Side-chain edits in a minibinder against a Streptomyces YceI-like protein

A β-sheet surface that mixes hydrophobic side chains with histidines and charged groups poses a chemical problem: a binder must cover the former without leaving the latter short of hydrogen-bond partners. Here a 94-residue helical minibinder faces such a site on a Streptomyces lipid/polyisoprenoid-binding YceI-like domain-containing protein. All structures and effects of edits are computed, not measured.

Target sequence: MGAATALVQLLSENPQLPVASWSVGEFALHGHLHDGGFGALGRYAGVLGGSIRPGVDFRLDGRALRAHRLSATWRDIPVQVEVILPVAAESAVAA

Starting binder: SNGSPENDEEVKAVLRSALHRLLDFIQNNEVSDEIREEIQNAQPPIYYAIYYSASTEAVRAVLRLLEALAQHGVVRDLVRPYIEQLRRLLRERQ

Computed backbone of the complex, before any changes:
Amino acid sequence: MGAATALVQLLSENPQLPVASWSVGEFALHGHLHDGGFGALGRYAGVLGGSIRPGVDFRLDGRALRAHRLSATWRDIPVQVEVILPVAAESAVAA
Amino acid sequence: SNGSPENDEEVKAVLRSALHRLLDFIQNNEVSDEIREEIQNAQPPIYYAIYYSASTEAVRAVLRLLEALAQHGVVRDLVRPYIEQLRRLLRERQ
Repeated sequence: MGAATALVQLLSENPQLPVASWSVGEFALHGHLHDGGFGALGRYAGVLGGSIRPGVDFRLDGRALRAHRLSATWRDIPVQVEVILPVAAESAVAA
Repeated sequence: SNGSPENDEEVKAVLRSALHRLLDFIQNNEVSDEIREEIQNAQPPIYYAIYYSASTEAVRAVLRLLEALAQHGVVRDLVRPYIEQLRRLLRERQ
């Protein structure tokens, strides 16, 4: 099964998942969440399984930011879903 | 928009292409843990530039990350065209 087919199946079977922007690689899927923060990432984790890990911290445009990345395998396709949050908001949500 | 640089969409297209090529590279090749981690750490600033703001500050931050990657011979030819395109687009913003 190719990555694009897997994405169509994931979204059609789980229409309640938050909207993400997707990059469809040859053998992998990379989603980015604009809204819903850590909660939206958690809904993806509920469907995909896998684990959420903090990524790098960075500072741009006067903001201190941290990436949070879900890494999972869904029907043999590696899937990553990521959200970028302000550092202070990450602490409040992660509890 | 009035606050956005004129070539914002072209910058984002270059960044999407660069990100796809880097992610495909680490999936299709044996790379050291150092190079894999460096590529994975470049993902969030690239996503920021694509989806939040392709500001000159954000593009320069991505450019520095790509230039650091280019110090590794195995990725240099892969990232060099993107470095050149981003440098050109930044010059055009002036």

Each variant is made from, and compared with, the template, meaning the best design so far. Edits always refer to the binder.

If p.Tyr48Lys and p.Ala58Leu are made, the binder is predicted to bind far worse. In the template, binder Tyr48 lies against target Phe58, Leu60 and Leu65 and hydrogen-bonds to Asp61, while binder Ala58 touches the same leucine. The variant has no reliable pose; losing the ring or crowding the leucine could be responsible.

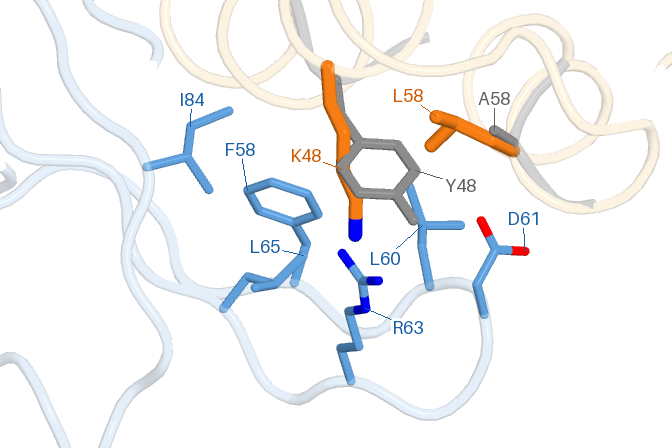
Edits p.Tyr48Lys and p.Ala58Leu on the template's pose, with old side chains gray, new ones orange, and target residues including Phe58, Leu60 and Asp61 blue. In every panel, a dashed line is a polar contact in that particular model; the discussion ignores those that don't recur across predictions.

Evaluated next, p.Gln43Asp gives weaker predicted binding than the template. Binder Gln43, on helix 2, only grazes the target. Aspartate hydrogen-bonds to target His32, and binder Tyr47 gains a bond to target His34, but the new carboxylate sits near target Glu82. Repulsion plausibly outweighs the added bonds.

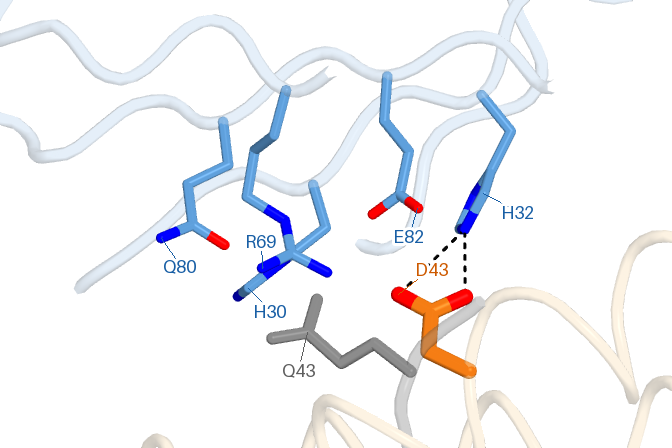
Edit p.Gln43Asp with target His32, Arg69 and Glu82.

If p.Pro45Leu with p.Glu57Lys is tested, it is expected to come out far behind the template. Binder Pro45 rests on target Phe58, and binder Glu57, on helix 3, contacts target Leu60 and hydrogen-bonds to the Asp61 backbone. Lysine might seem to suit that acidic neighbor, yet the variant cannot be placed confidently, leaving the cause unresolved.

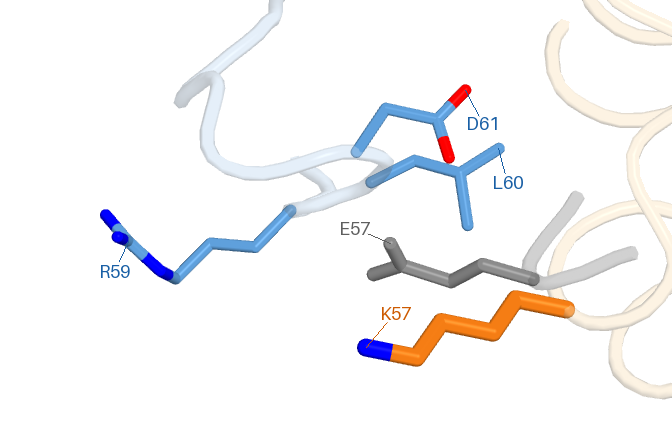
Edit p.Glu57Lys with target Arg59, Leu60 and Asp61.

In silico, the affinity of the p.Asp24Ser, p.Tyr47Phe and p.Tyr51Asn variant declines sharply. Binder Asp24 has no steady contact, whereas binder Tyr47 meets target His32 and binder Tyr51 covers target Ser21, His32 and His34. No dependable complex emerges, so reduced cover of the histidines is only a possible explanation.

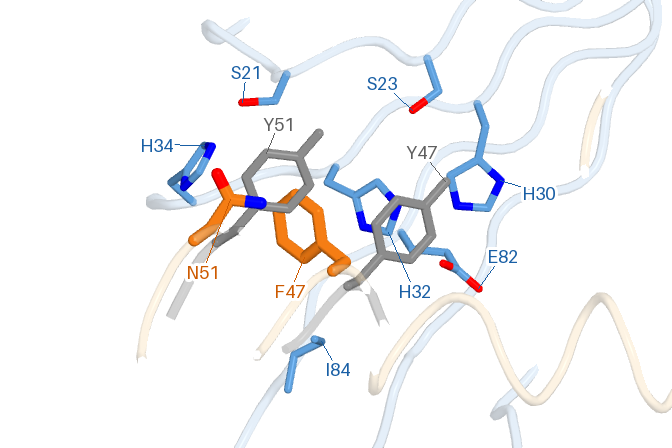
Edits p.Tyr47Phe and p.Tyr51Asn with target Ser21, His32 and His34.

Next to the template, the p.Asn41Ser, p.Pro44Val and p.Glu57Trp variant is predicted to bind far worse. Binder Asn41 touches target Val56, and binder Pro44 nestles among target Val56, Phe58, Ala67 and Glu82. Disturbing this fit, or binder Glu57's hydrogen bond, may explain why the variant finds no convincing position.

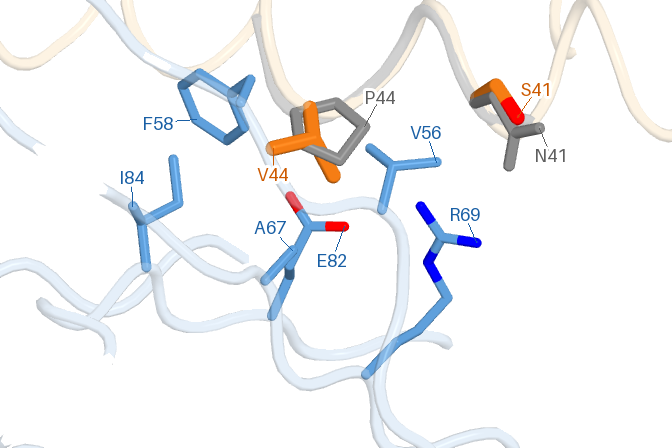
Edits p.Pro44Val and p.Asn41Ser on the template's pose, with target Val56, Phe58 and Ala67.

If p.Gln27Phe, p.Tyr48Leu and p.Ala58Phe are made, much weaker binding is expected. Binder Gln27, on helix 1, contacts target Ala28. Leucine keeps binder position 48 hydrophobic but cannot hydrogen-bond to target Asp61, and either phenylalanine may be too bulky. The pose is uncertain and these effects are inseparable.

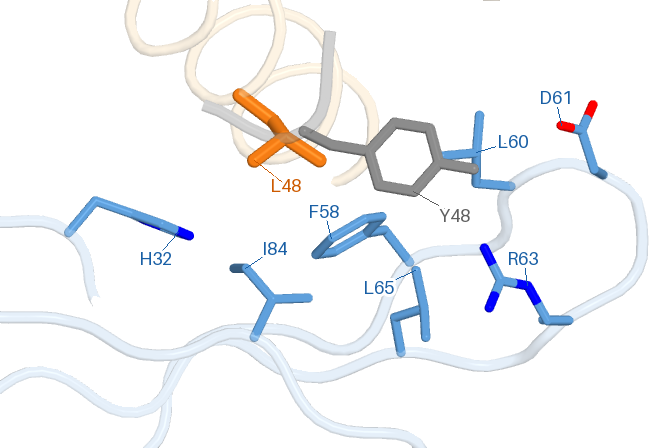
Edit p.Tyr48Leu with target Phe58, Leu60, Asp61 and Leu65.

Evaluated alone, p.Gln27Ile weakens predicted binding. Isoleucine keeps glutamine's contact with target Ala28 and adds target Phe27, so contacts alone do not explain the decline. A polar side chain may suit this spot beside the target loop better.

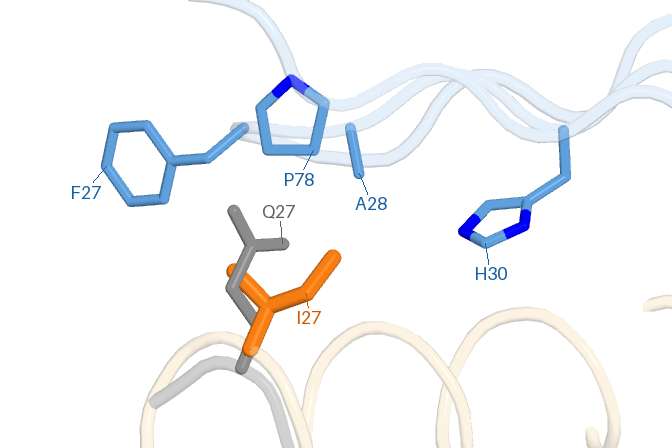
Edit p.Gln27Ile with target Phe27, Ala28 and His30.

If p.Gln43Ser with p.Pro45Val is tested, it is expected to come out ahead of the template. Serine hydrogen-bonds to target Glu82, the acid that aspartate appears to repel. Valine retains proline's contact with target Phe58 and may regularize helix 2, while binder Gln27 now reaches target His30. Neither edit can be credited alone, and both enter the template.

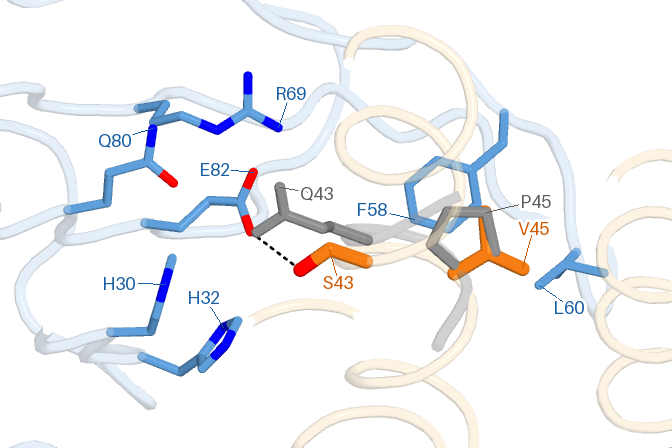
Edits p.Gln43Ser and p.Pro45Val with target Phe58 and Glu82.

In silico, combining p.His20Ser, p.Pro44Met and p.Tyr51Ser lowers affinity greatly. In the template, binder His20 hydrogen-bonds to target Ser23, binder Pro44 fits against target Val56, Phe58, Ala67 and Ile84, and binder Tyr51 leans on target His34. With all three altered and no trustworthy pose, the loss cannot be apportioned.

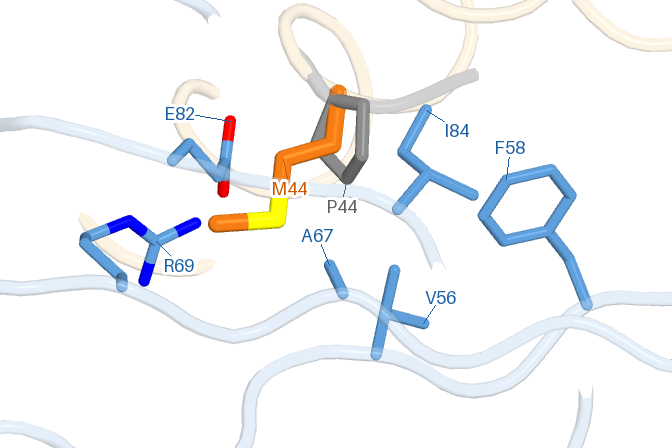
Edit p.Pro44Met on the template's pose, with target Val56, Phe58, Ala67 and Ile84.

Next to the template, the p.Tyr51Arg variant is predicted to bind worse. Arginine still lies against target His34 and adds a hydrogen bond to it, but binder Tyr48 loses its packing against target Asp61. An aromatic ring probably seats this part of helix 2 better than a flexible, charged chain.

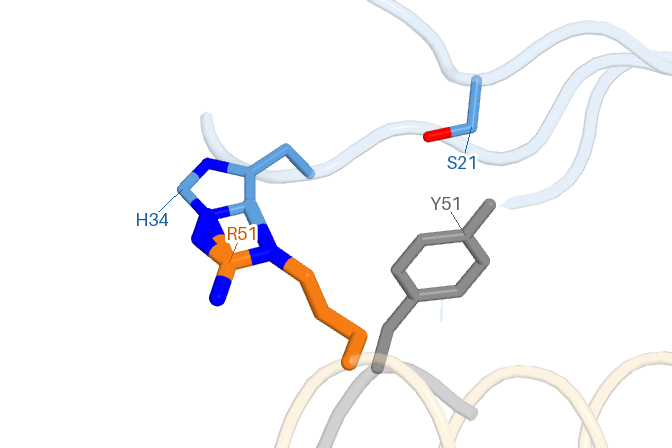
Edit p.Tyr51Arg with target Ser21 and His34.

If p.Ser43Gln, p.Tyr47Asn and p.Ala61Tyr are made, the binder is predicted to bind better. The restored glutamine hydrogen-bonds to target Arg69 instead of Glu82. Asparagine takes over target Glu82 and stays against His32, giving up tyrosine's contacts with target His34, Ile84 and the Leu33 backbone. Binder Tyr61 covers target Leu60, which alanine hardly reaches, and binder Tyr51 regains target His32. Polar pairing and hydrophobic cover may both contribute, and all three edits are carried forward.

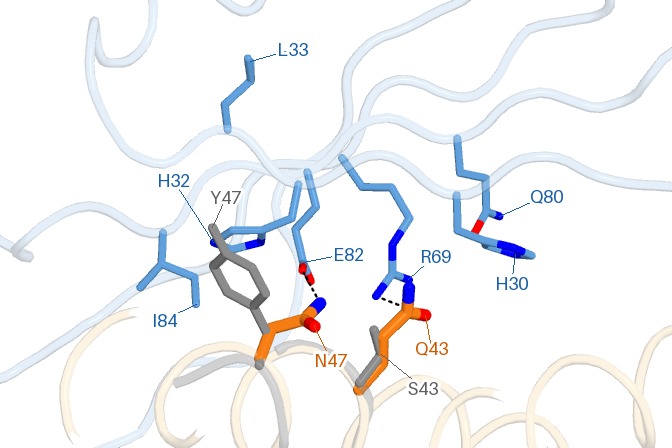
Edits p.Tyr47Asn and p.Ser43Gln with target His32, Arg69 and Glu82.

Evaluated together, p.Asn41Asp, p.Gln43Val and p.Tyr61Lys leave predicted binding about level with the template. Aspartate keeps the contact with target Val56, and lysine that with target Leu60, perhaps through its methylenes. Valine forfeits the bond to target Arg69, and binder His20 its bond to target Ser23. The contacts do not show what offsets these losses. The template stands.

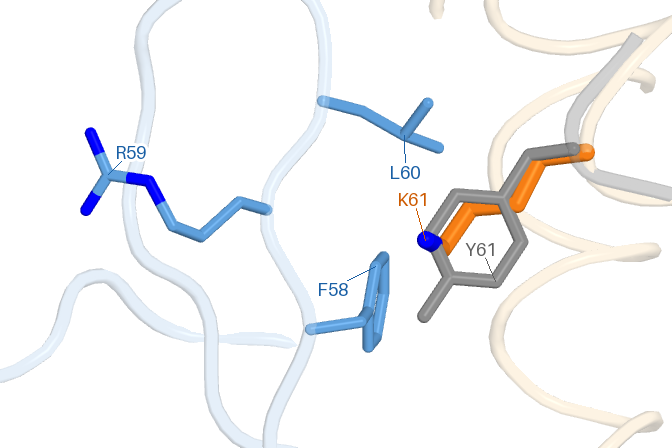
Edit p.Tyr61Lys with target Phe58, Arg59 and Leu60.

If p.Asn41Asp, p.Gln43Ser and p.Tyr61Gln are tested, the variant is expected to fall behind the template. Aspartate again touches target Val56, serine trades target Arg69 for Glu82, and glutamine contacts target Leu60 while bonding to the Arg59 backbone. Glutamine may shield the leucine less well than tyrosine or lysine, although that edit is not isolated.

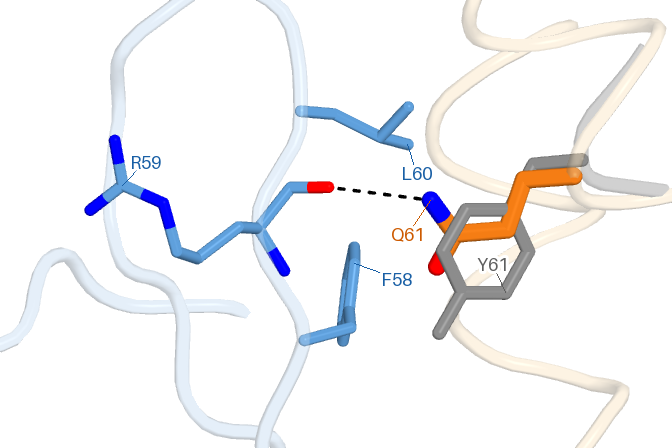
Edit p.Tyr61Gln with target Phe58, Arg59 and Leu60.

In silico, the affinity of the p.Tyr48Val, p.Tyr51Ser and p.Glu57Arg variant drops far below the template's. The edits remove two rings that span the target's Phe58 patch and histidines, and replace two partners of target Asp61. No credible pose remains, plausibly because several supports go at once.

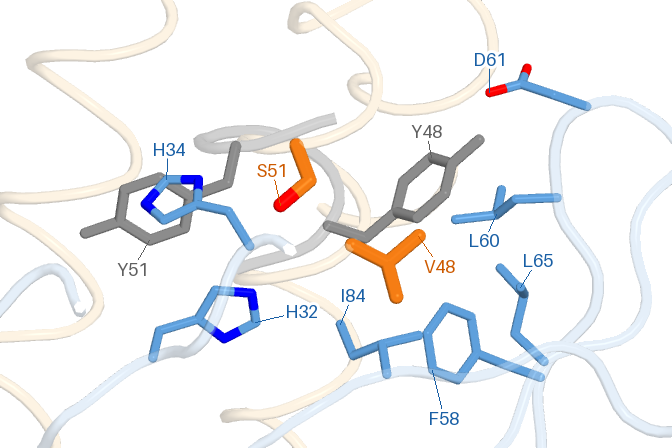
Edits p.Tyr48Val and p.Tyr51Ser on the template's pose, with target His32, His34, Phe58 and Asp61.

Next to the template, the p.Gln27Asp variant is predicted to bind better. Aspartate keeps the contact with target Ala28 and also touches and hydrogen-bonds to target His30, while binder Pro44 regains target Glu82. A short acceptor seems to suit this histidine, offering a bond that isoleucine cannot. The edit joins the template.

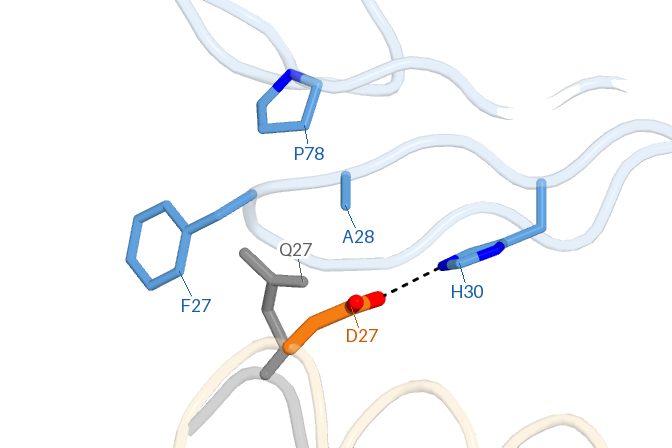
Edit p.Gln27Asp with target Phe27, Ala28 and His30.

If p.Gln40Arg and p.Glu57Phe are made, the binder is expected to bind worse. The backbone bond from binder position 40 to target Arg69 survives, but binder Gln43 loses its bond to that arginine. Phenylalanine keeps the contact with target Leu60 without glutamate's bond to the Asp61 backbone. Either loss could account for the decline.

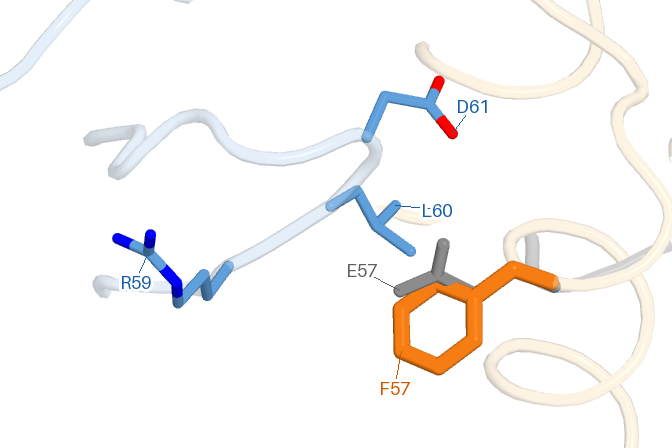
Edit p.Glu57Phe with target Arg59, Leu60 and Asp61.

The best design overall carries p.Gln27Asp, p.Pro45Val, p.Tyr47Asn and p.Ala61Tyr. It has a confidently modelled interface and is predicted to bind far better than the starting binder.

Final binder: SNGSPENDEEVKAVLRSALHRLLDFIDNNEVSDEIREEIQNAQPVINYAIYYSASTEAVRYVLRLLEALAQHGVVRDLVRPYIEQLRRLLRERQ

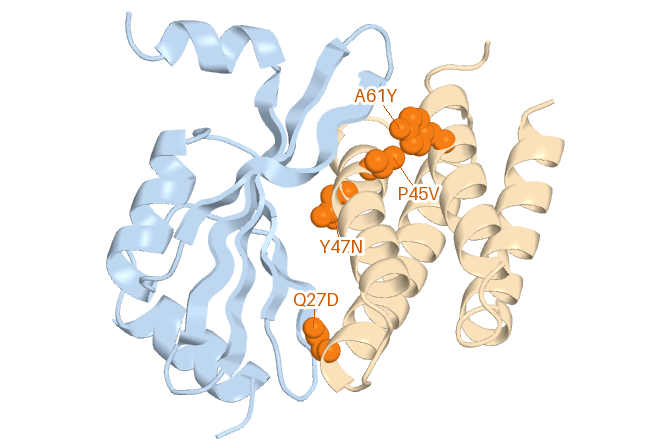
The final complex, with the target pale blue, the binder pale orange and side chains that differ from the start as orange spheres.

The predictions favor an interface built around binder helix 2, with compact Pro44 and Val45 against target Phe58, Tyr48 bridging the target's hydrophobic patch and Asp61, and aromatic Tyr51 over target His32 and His34. On binder helix 3, they favor keeping Glu57 and small Ala58, with tyrosine or possibly lysine at position 61 covering target Leu60. Around this core they favor polar partners: binder Asp27 for target His30, binder Asn47 for target His32 and Glu82, and, less strictly, binder Gln43 for target Arg69.

Single edits argue against isoleucine at binder position 27, aspartate at 43 and arginine at 51, even though each adds a contact or hydrogen bond. The predictions also disfavor replacing binder Pro44, Tyr48, Glu57 or Ala58, although that evidence comes only from combined edits.